The target was a YjfA family protein from Bacillales, with this sequence: MSSIIVTFGLWNNQVYAESHSYDGKSPYYNGCANSAVTKDKKWIDSVSYVELKFSTTCKTAWAKVTITQPAIYNHEADARIVRETDGKAYTCDSPEGNGVVNKGQTSCYTPMVYDFDPRRAQAQGIHAIPNSDAYNKAVTIWY

Its site was a surface of β-strands bordered by loops, mixing charged, polar and hydrophobic side chains. The binder was a nanobody, which began as: QVQLVESGGGLVQPGRSLRLSCAASGYIFFGIPMAWYRQAPGKQRELVASILSPRSINYADSVKGRFTISRDNGKNTVYLQMNSLKPEDTAVYYCNVVGTSYWGQGTQVTVSS

Co-folded model of the target and the binder:
Amino acid sequence: MSSIIVTFGLWNNQVYAESHSYDGKSPYYNGCANSAVTKDKKWIDSVSYVELKFSTTCKTAWAKVTITQPAIYNHEADARIVRETDGKAYTCDSPEGNGVVNKGQTSCYTPMVYDFDPRRAQAQGIHAIPNSDAYNKAVTIWY
Amino acid sequence: QVQLVESGGGLVQPGRSLRLSCAASGYIFFGIPMAWYRQAPGKQRELVASILSPRSINYADSVKGRFTISRDNGKNTVYLQMNSLKPEDTAVYYCNVVGTSYWGQGTQVTVSS
């Protein structure tokens, strides 16, 4: 049984309980990353960006954040992937991600969500603002 | 539309524990500083704990060593683990997006012998 919530004006569709065997797996599981393409890239600030990655063979999406110089802080950057249809989300620190961007590292990736049509996913990225407790943020399109 | 929903409050005996949750919905809270406040009857709302970043977690002196703030960015949820509860911890607990007017409805915590 599906639950449908339609909100006119702001149009929220129902949240389906939706899962797929690729959800939460590393992008390297089953060779998915071998066919990775970048569907969107957004700069978070002048030295960091987030990518929405998509496996054409696995029909999965994940997020990857990259900084152009090795991190000088622990927890300097992180990424999040979220699927629109059910809100399923993972970060680099989720099991099967490779951990947040810590000192000396340049990137991290999240686990995958299955993203075959009509599903869409968005990547989100954060990067620490120097001398602040805050983060710059960017989000990609939904693909 | 940003919504914050607290849960996990209740009536407990002194010395016991509770875990509060604050679920955020709507917009992105990934990377946004969050805090817990409390307000006892007839008193001003006071900061209990804040998590500004993984590197900046702060506590009120009255709760240090007993309370722990944490977050799960995958679930957009902030937690307050409250151990060794005392009657003076009785209050409505609110979560807040730091520096904004986004507040939850609050959850009642009552510690009574």

All structures and outcomes described here were computed, and remain predictions untested by experiment. Residues are numbered sequentially along each chain, not by an antibody scheme.

In the starting model, the binder's CDR1 lay over the strands, with I28 against target V139 and F30 against target D78, A79, R80, Q124, G125 and I126. CDR2 reached target H75, D133 and Y135, and the binder's framework residue N73 made a backbone hydrogen bond to target R80. Each round mutated the baseline, the best design so far, and was compared with it.

Round 1 made F30R, replacing the aromatic ring that lay across the target strands. With this mutation, the binder was predicted to bind worse. It had no reliable pose, perhaps because a flexible cation beside target R80 was a poor substitute for a flat, nonpolar ring.

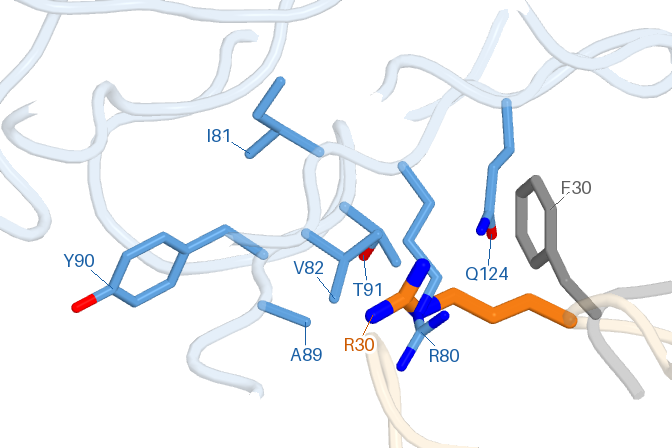
F30R overlaid on the baseline pose near target R80, T91 and Q124, with the old side chain gray, the new one orange and target residues blue. Dashes in these pictures mark polar contacts in a single prediction; the text follows the consensus of the predictions, so the two can differ.

Round 2 combined F30T+R55I+S56V. Besides F30, this changed R55, which grazed target Y73 and N74, and S56, which hydrogen-bonded to target D133. The computed result was weaker binding, with an uncertain placement. Losing the ring or the serine hydroxyl could each have contributed.

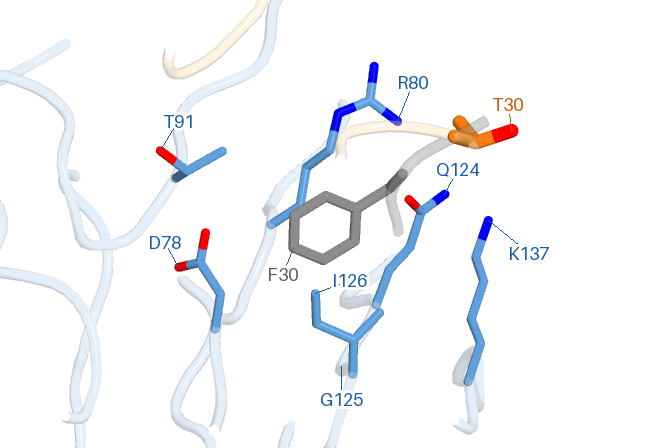
F30T with target D78, R80, Q124 and I126.

Round 3 introduced I32P at a CDR1 residue that only brushed target K137. Here predicted binding held about steady, and the baseline was kept. The isoleucine probably contributed little, although the variant's pose was too uncertain to confirm this.

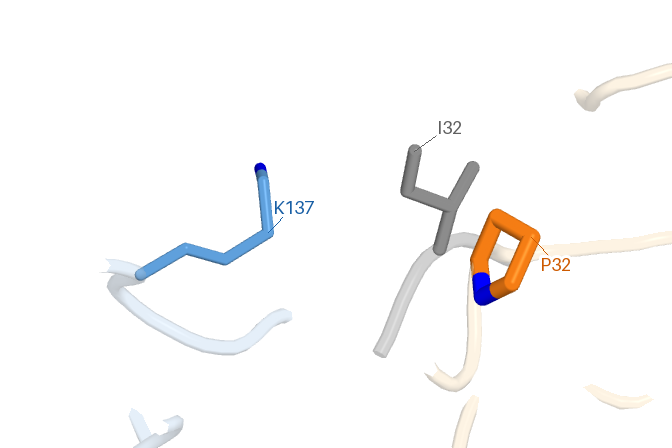
I32P overlaid on the baseline pose beside target K137.

Round 4 tried F30Y+P54L+R55P, altering the ring on the strands, the proline against target H75 and Y135, and the arginine near target N74. With these mutations, the binder was expected to bind worse. No dependable pose emerged. The added hydroxyl may have been hard to accommodate, or moving the proline may have reshaped CDR2.

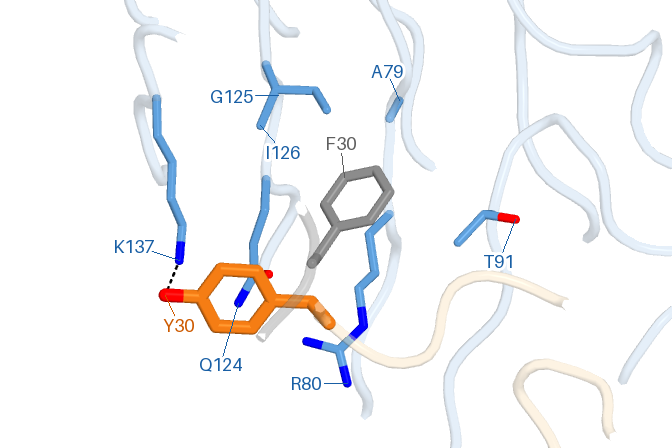
F30Y with target A79, R80, Q124 and I126.

Round 5 made F30L+P54G+S56G, again changing the strand contact along with the side chains that met target H75, Y135 and D133. Binding was computed to be weaker, and the orientation was unresolved. Leucine offers less flat surface than phenylalanine, while the glycines probably removed contacts and loosened the loop.

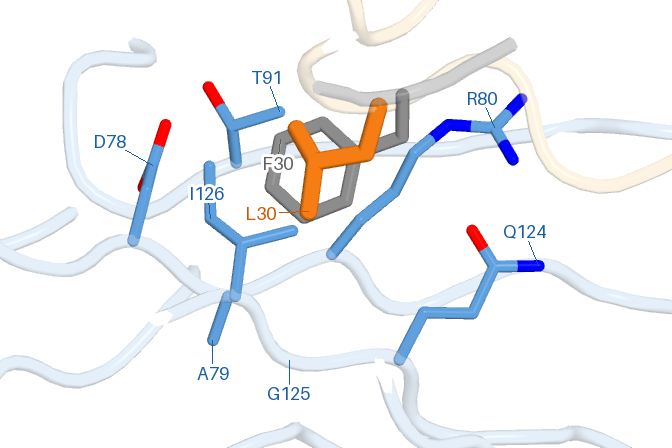
F30L with target D78, A79, R80 and I126.

Round 6 tested F30L+L52W+S56P. F30 covered the strands, while L52 lightly touched target D133, the hydrogen-bond partner of S56. Here the mutations lowered predicted binding and left no clear pose. Proline lacks serine's hydroxyl, but the lost ring or the bulky tryptophan could equally have been responsible.

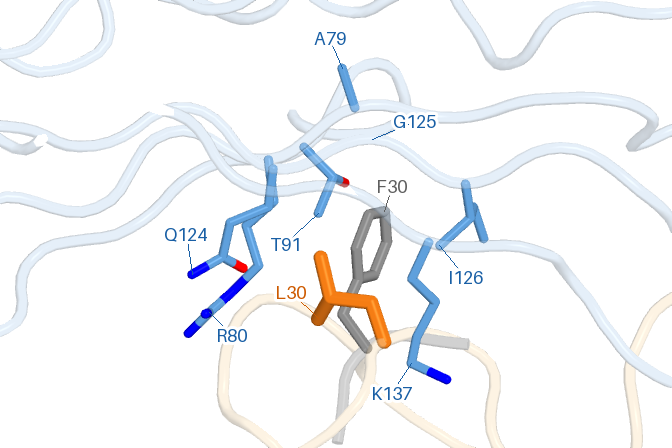
F30L overlaid on the baseline pose near target R80, Q124 and I126.

Round 7 made G31V, adding a branched side chain where the binder skimmed target I126 and Y135. With valine there, the binder was predicted to bind worse. Its placement was uncertain, but glycine may have allowed a close approach or a backbone turn that valine could not.

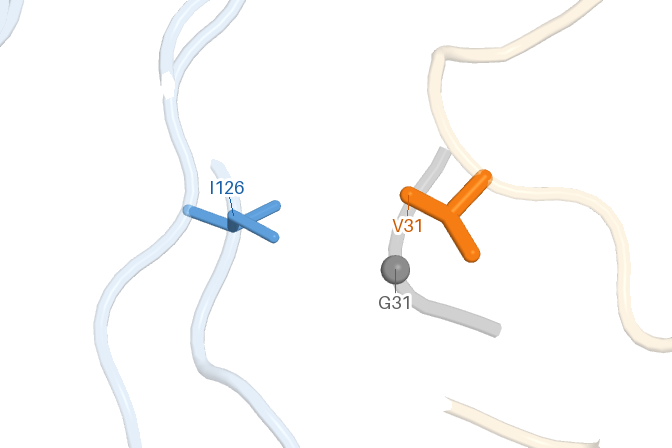
G31V beside target I126.

Round 8 introduced charges through I32D+P33R+S56R. I32 had brushed target K137, P33 had no consistent partner, and S56 had hydrogen-bonded to target D133. The computed result was far tighter binding, and this became the baseline. Binder D32 formed a salt bridge with target K137, while R33 and R56 both formed salt bridges with target D133. The pose shifted, giving F30 a backbone hydrogen bond to target K137 and settling L52 against target A134 and Y135. Complementary charges probably drove the gain, although no single mutation could be credited.

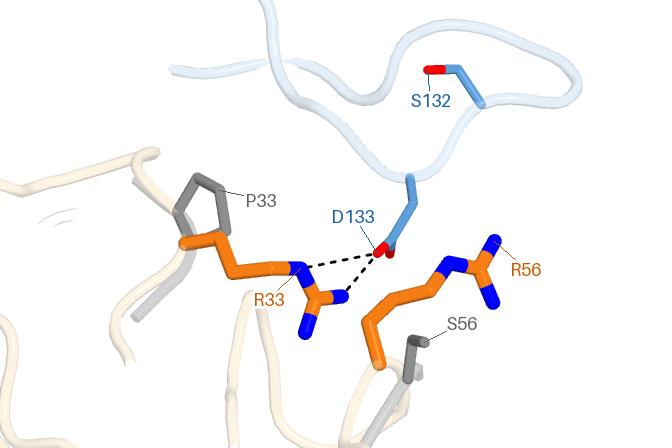
S56R and P33R with target S132 and D133.

Round 9 made I28M at a residue that, in the shifted pose, rested on target Q124. Here the mutation raised predicted binding and was carried forward. M28 kept that contact and also reached target K137 and V139, although F30 lost its backbone hydrogen bond. The longer, unbranched side chain probably followed the strand surface more closely.

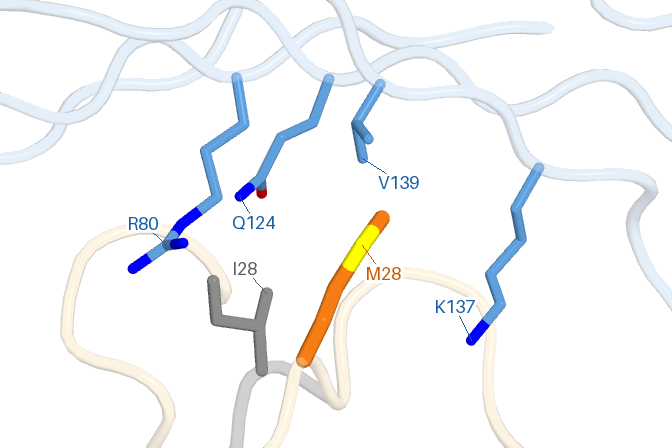
I28M with target Q124, K137 and V139.

Round 10 tried G31R, where the glycine now lay just within reach of target I126, Y135 and K137. With arginine there, the binder was expected to bind far worse. It had no trustworthy pose. Crowding was a likely cause, as with valine, perhaps compounded by repulsion from target K137.

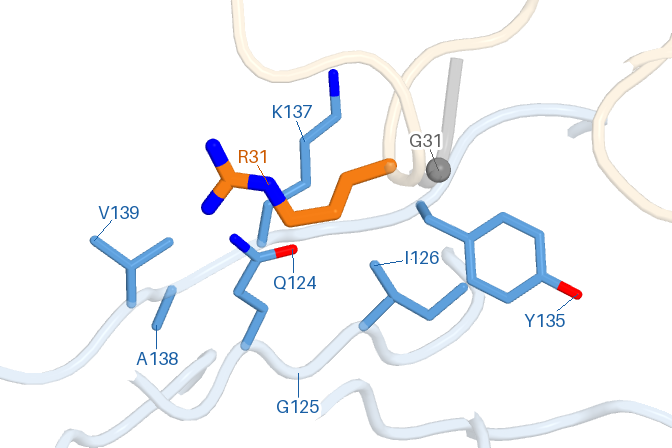
G31R with target I126, Y135, K137 and V139.

Round 11 combined F30D+G31L+R55E, changing the ring and glycine over the strands and the arginine that now lay against target N74. Binding was computed to be far weaker, with no settled orientation. Aspartate would have put a charge near target D78 in place of nonpolar surface, and leucine may have crowded the strands. The glutamate's effect could not be separated.

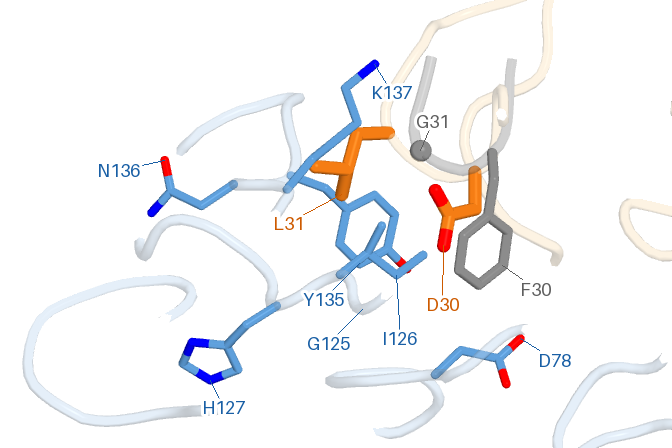
F30D and G31L overlaid on the baseline pose near target D78, I126, Y135 and K137.

Round 12 made S53N in CDR2, where the serine sat against target H75 and Y135. Here predicted binding rose, and the mutation joined the baseline. N53 stayed against H75 and hydrogen-bonded to Y135, while binder M28 slipped away from target K137 and V139. The amide's extra reach probably allowed a bond that outweighed this loss.

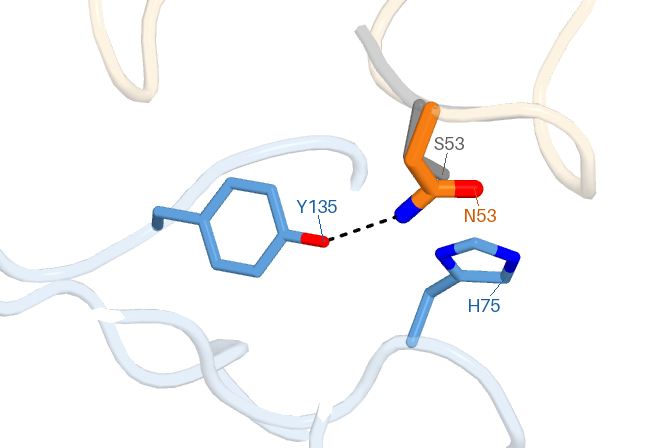
S53N with target H75 and Y135.

Round 13 tested I57T at a CDR2 position with no lasting target contact. With this mutation, the binder was predicted to bind about equally well, so I57 stayed. T57 likewise found no partner, which may explain the indifference. Binder M28 regained its contacts with target K137 and V139 and added a backbone hydrogen bond to K137, without evident benefit.

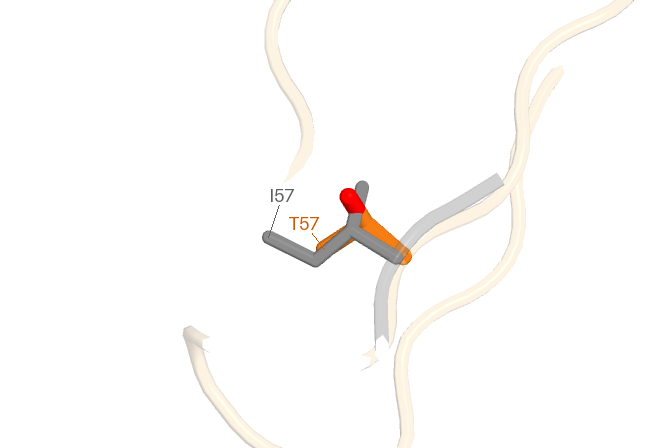
I57T, with no target residue close enough to be drawn.

Round 14 made F30P+G31T+L52I, altering the CDR1 pair over the strands and the leucine that lay along target D133, A134 and Y135. The computed result was far weaker binding, and the pose was unreliable. Proline and threonine probably restricted CDR1 while removing its ring, and isoleucine's branching may have disturbed the CDR2 fit.

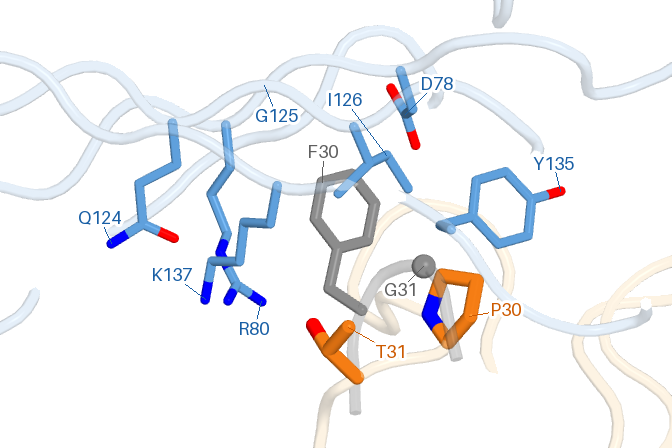
F30P and G31T with target D78, R80, I126 and Y135.

Round 15 changed the same residues, with the same target neighbours, through F30S+G31E+L52W. Here predicted binding fell sharply, and the binder could not be placed with confidence. Serine probably left the strand patch uncovered, while the other mutations added bulk where there may have been little room.

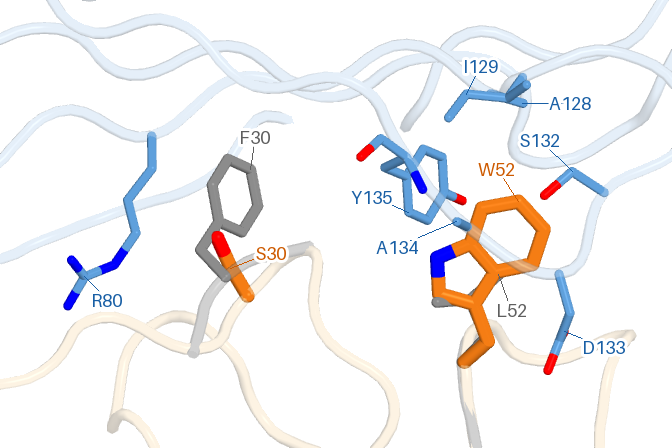
F30S and L52W overlaid on the baseline pose near target R80, D133, A134 and Y135.

Round 16 combined F29L+R55L+N58K. Neither F29 nor N58 had a steady partner, while R55 lay against target N74. With these mutations, the binder was expected to bind better, and all were kept. L29 still made no regular contact, L55 remained on target N74, and K58 grazed target D133. Binder M28 recovered target K137 and V139. Leucine may have packed more neatly, or lysine added mild attraction, but the contacts did not clearly explain the gain.

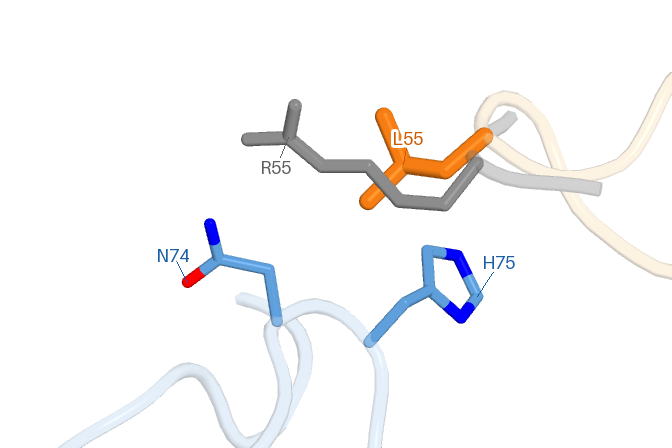
R55L with target N74 and H75.

Round 17 made G31Q at the glycine skimming target I126, Y135 and K137. Binding was computed to be far weaker. Q31 lay against target K137 and hydrogen-bonded to it, but binder D32 lost its salt bridge to that lysine and M28 left target V139. As other replacements had suggested, a side chain here seemed to disrupt its surroundings, even when it made a bond of its own.

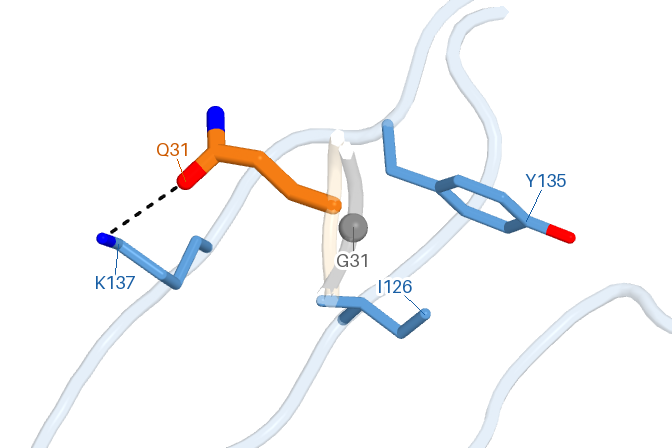
G31Q with target I126, Y135 and K137.

The best design came from round 16 and carried I28M+F29L+I32D+P33R+S53N+R55L+S56R+N58K. It was predicted to bind far better than the starting nanobody, with a confidently modelled interface. Its sequence was: QVQLVESGGGLVQPGRSLRLSCAASGYMLFGDRMAWYRQAPGKQRELVASILNPLRIKYADSVKGRFTISRDNGKNTVYLQMNSLKPEDTAVYYCNVVGTSYWGQGTQVTVSS

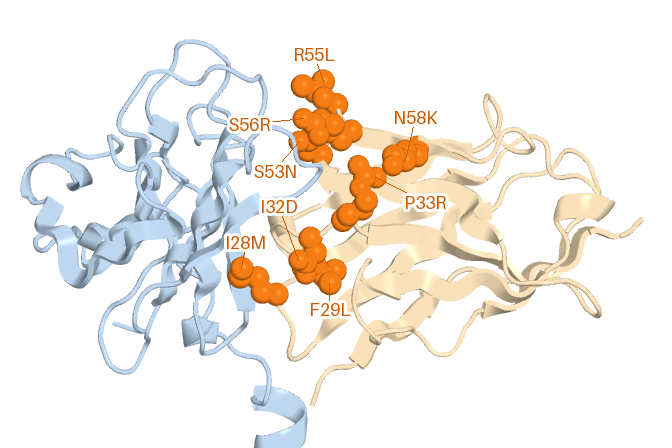
The whole final complex, with the target pale blue, the binder pale orange and side chains that differ from the start as orange spheres.

The predictions favored a binder that laid nonpolar side chains on the target strands and matched the charges beside them. In CDR1, this meant F30 across target D78 to R80 and Q124 to I126, a flexible M28 reaching target Q124, K137 and V139, and glycine at position 31. The largest gain came with an acidic D32 facing target K137 together with basic R33 and R56 facing target D133. In CDR2, the favored design had hydrophobic L52 along target D133 to Y135, the amide of N53 bonded to target Y135, and P54 and L55 against target H75 and N74, respectively. The binder's framework N73 and G74 added backbone hydrogen bonds to target R80.

The predictions disfavored every side chain tried at binder position 31 and every variant lacking F30, although only arginine was tested alone at position 30. Replacements of L52 and P54 appeared only in unfavorable combinations, so their own cost remained uncertain. A new hydrogen bond was also predicted to be a poor trade when it came at the expense of the salt bridge to target K137 and the packing nearby.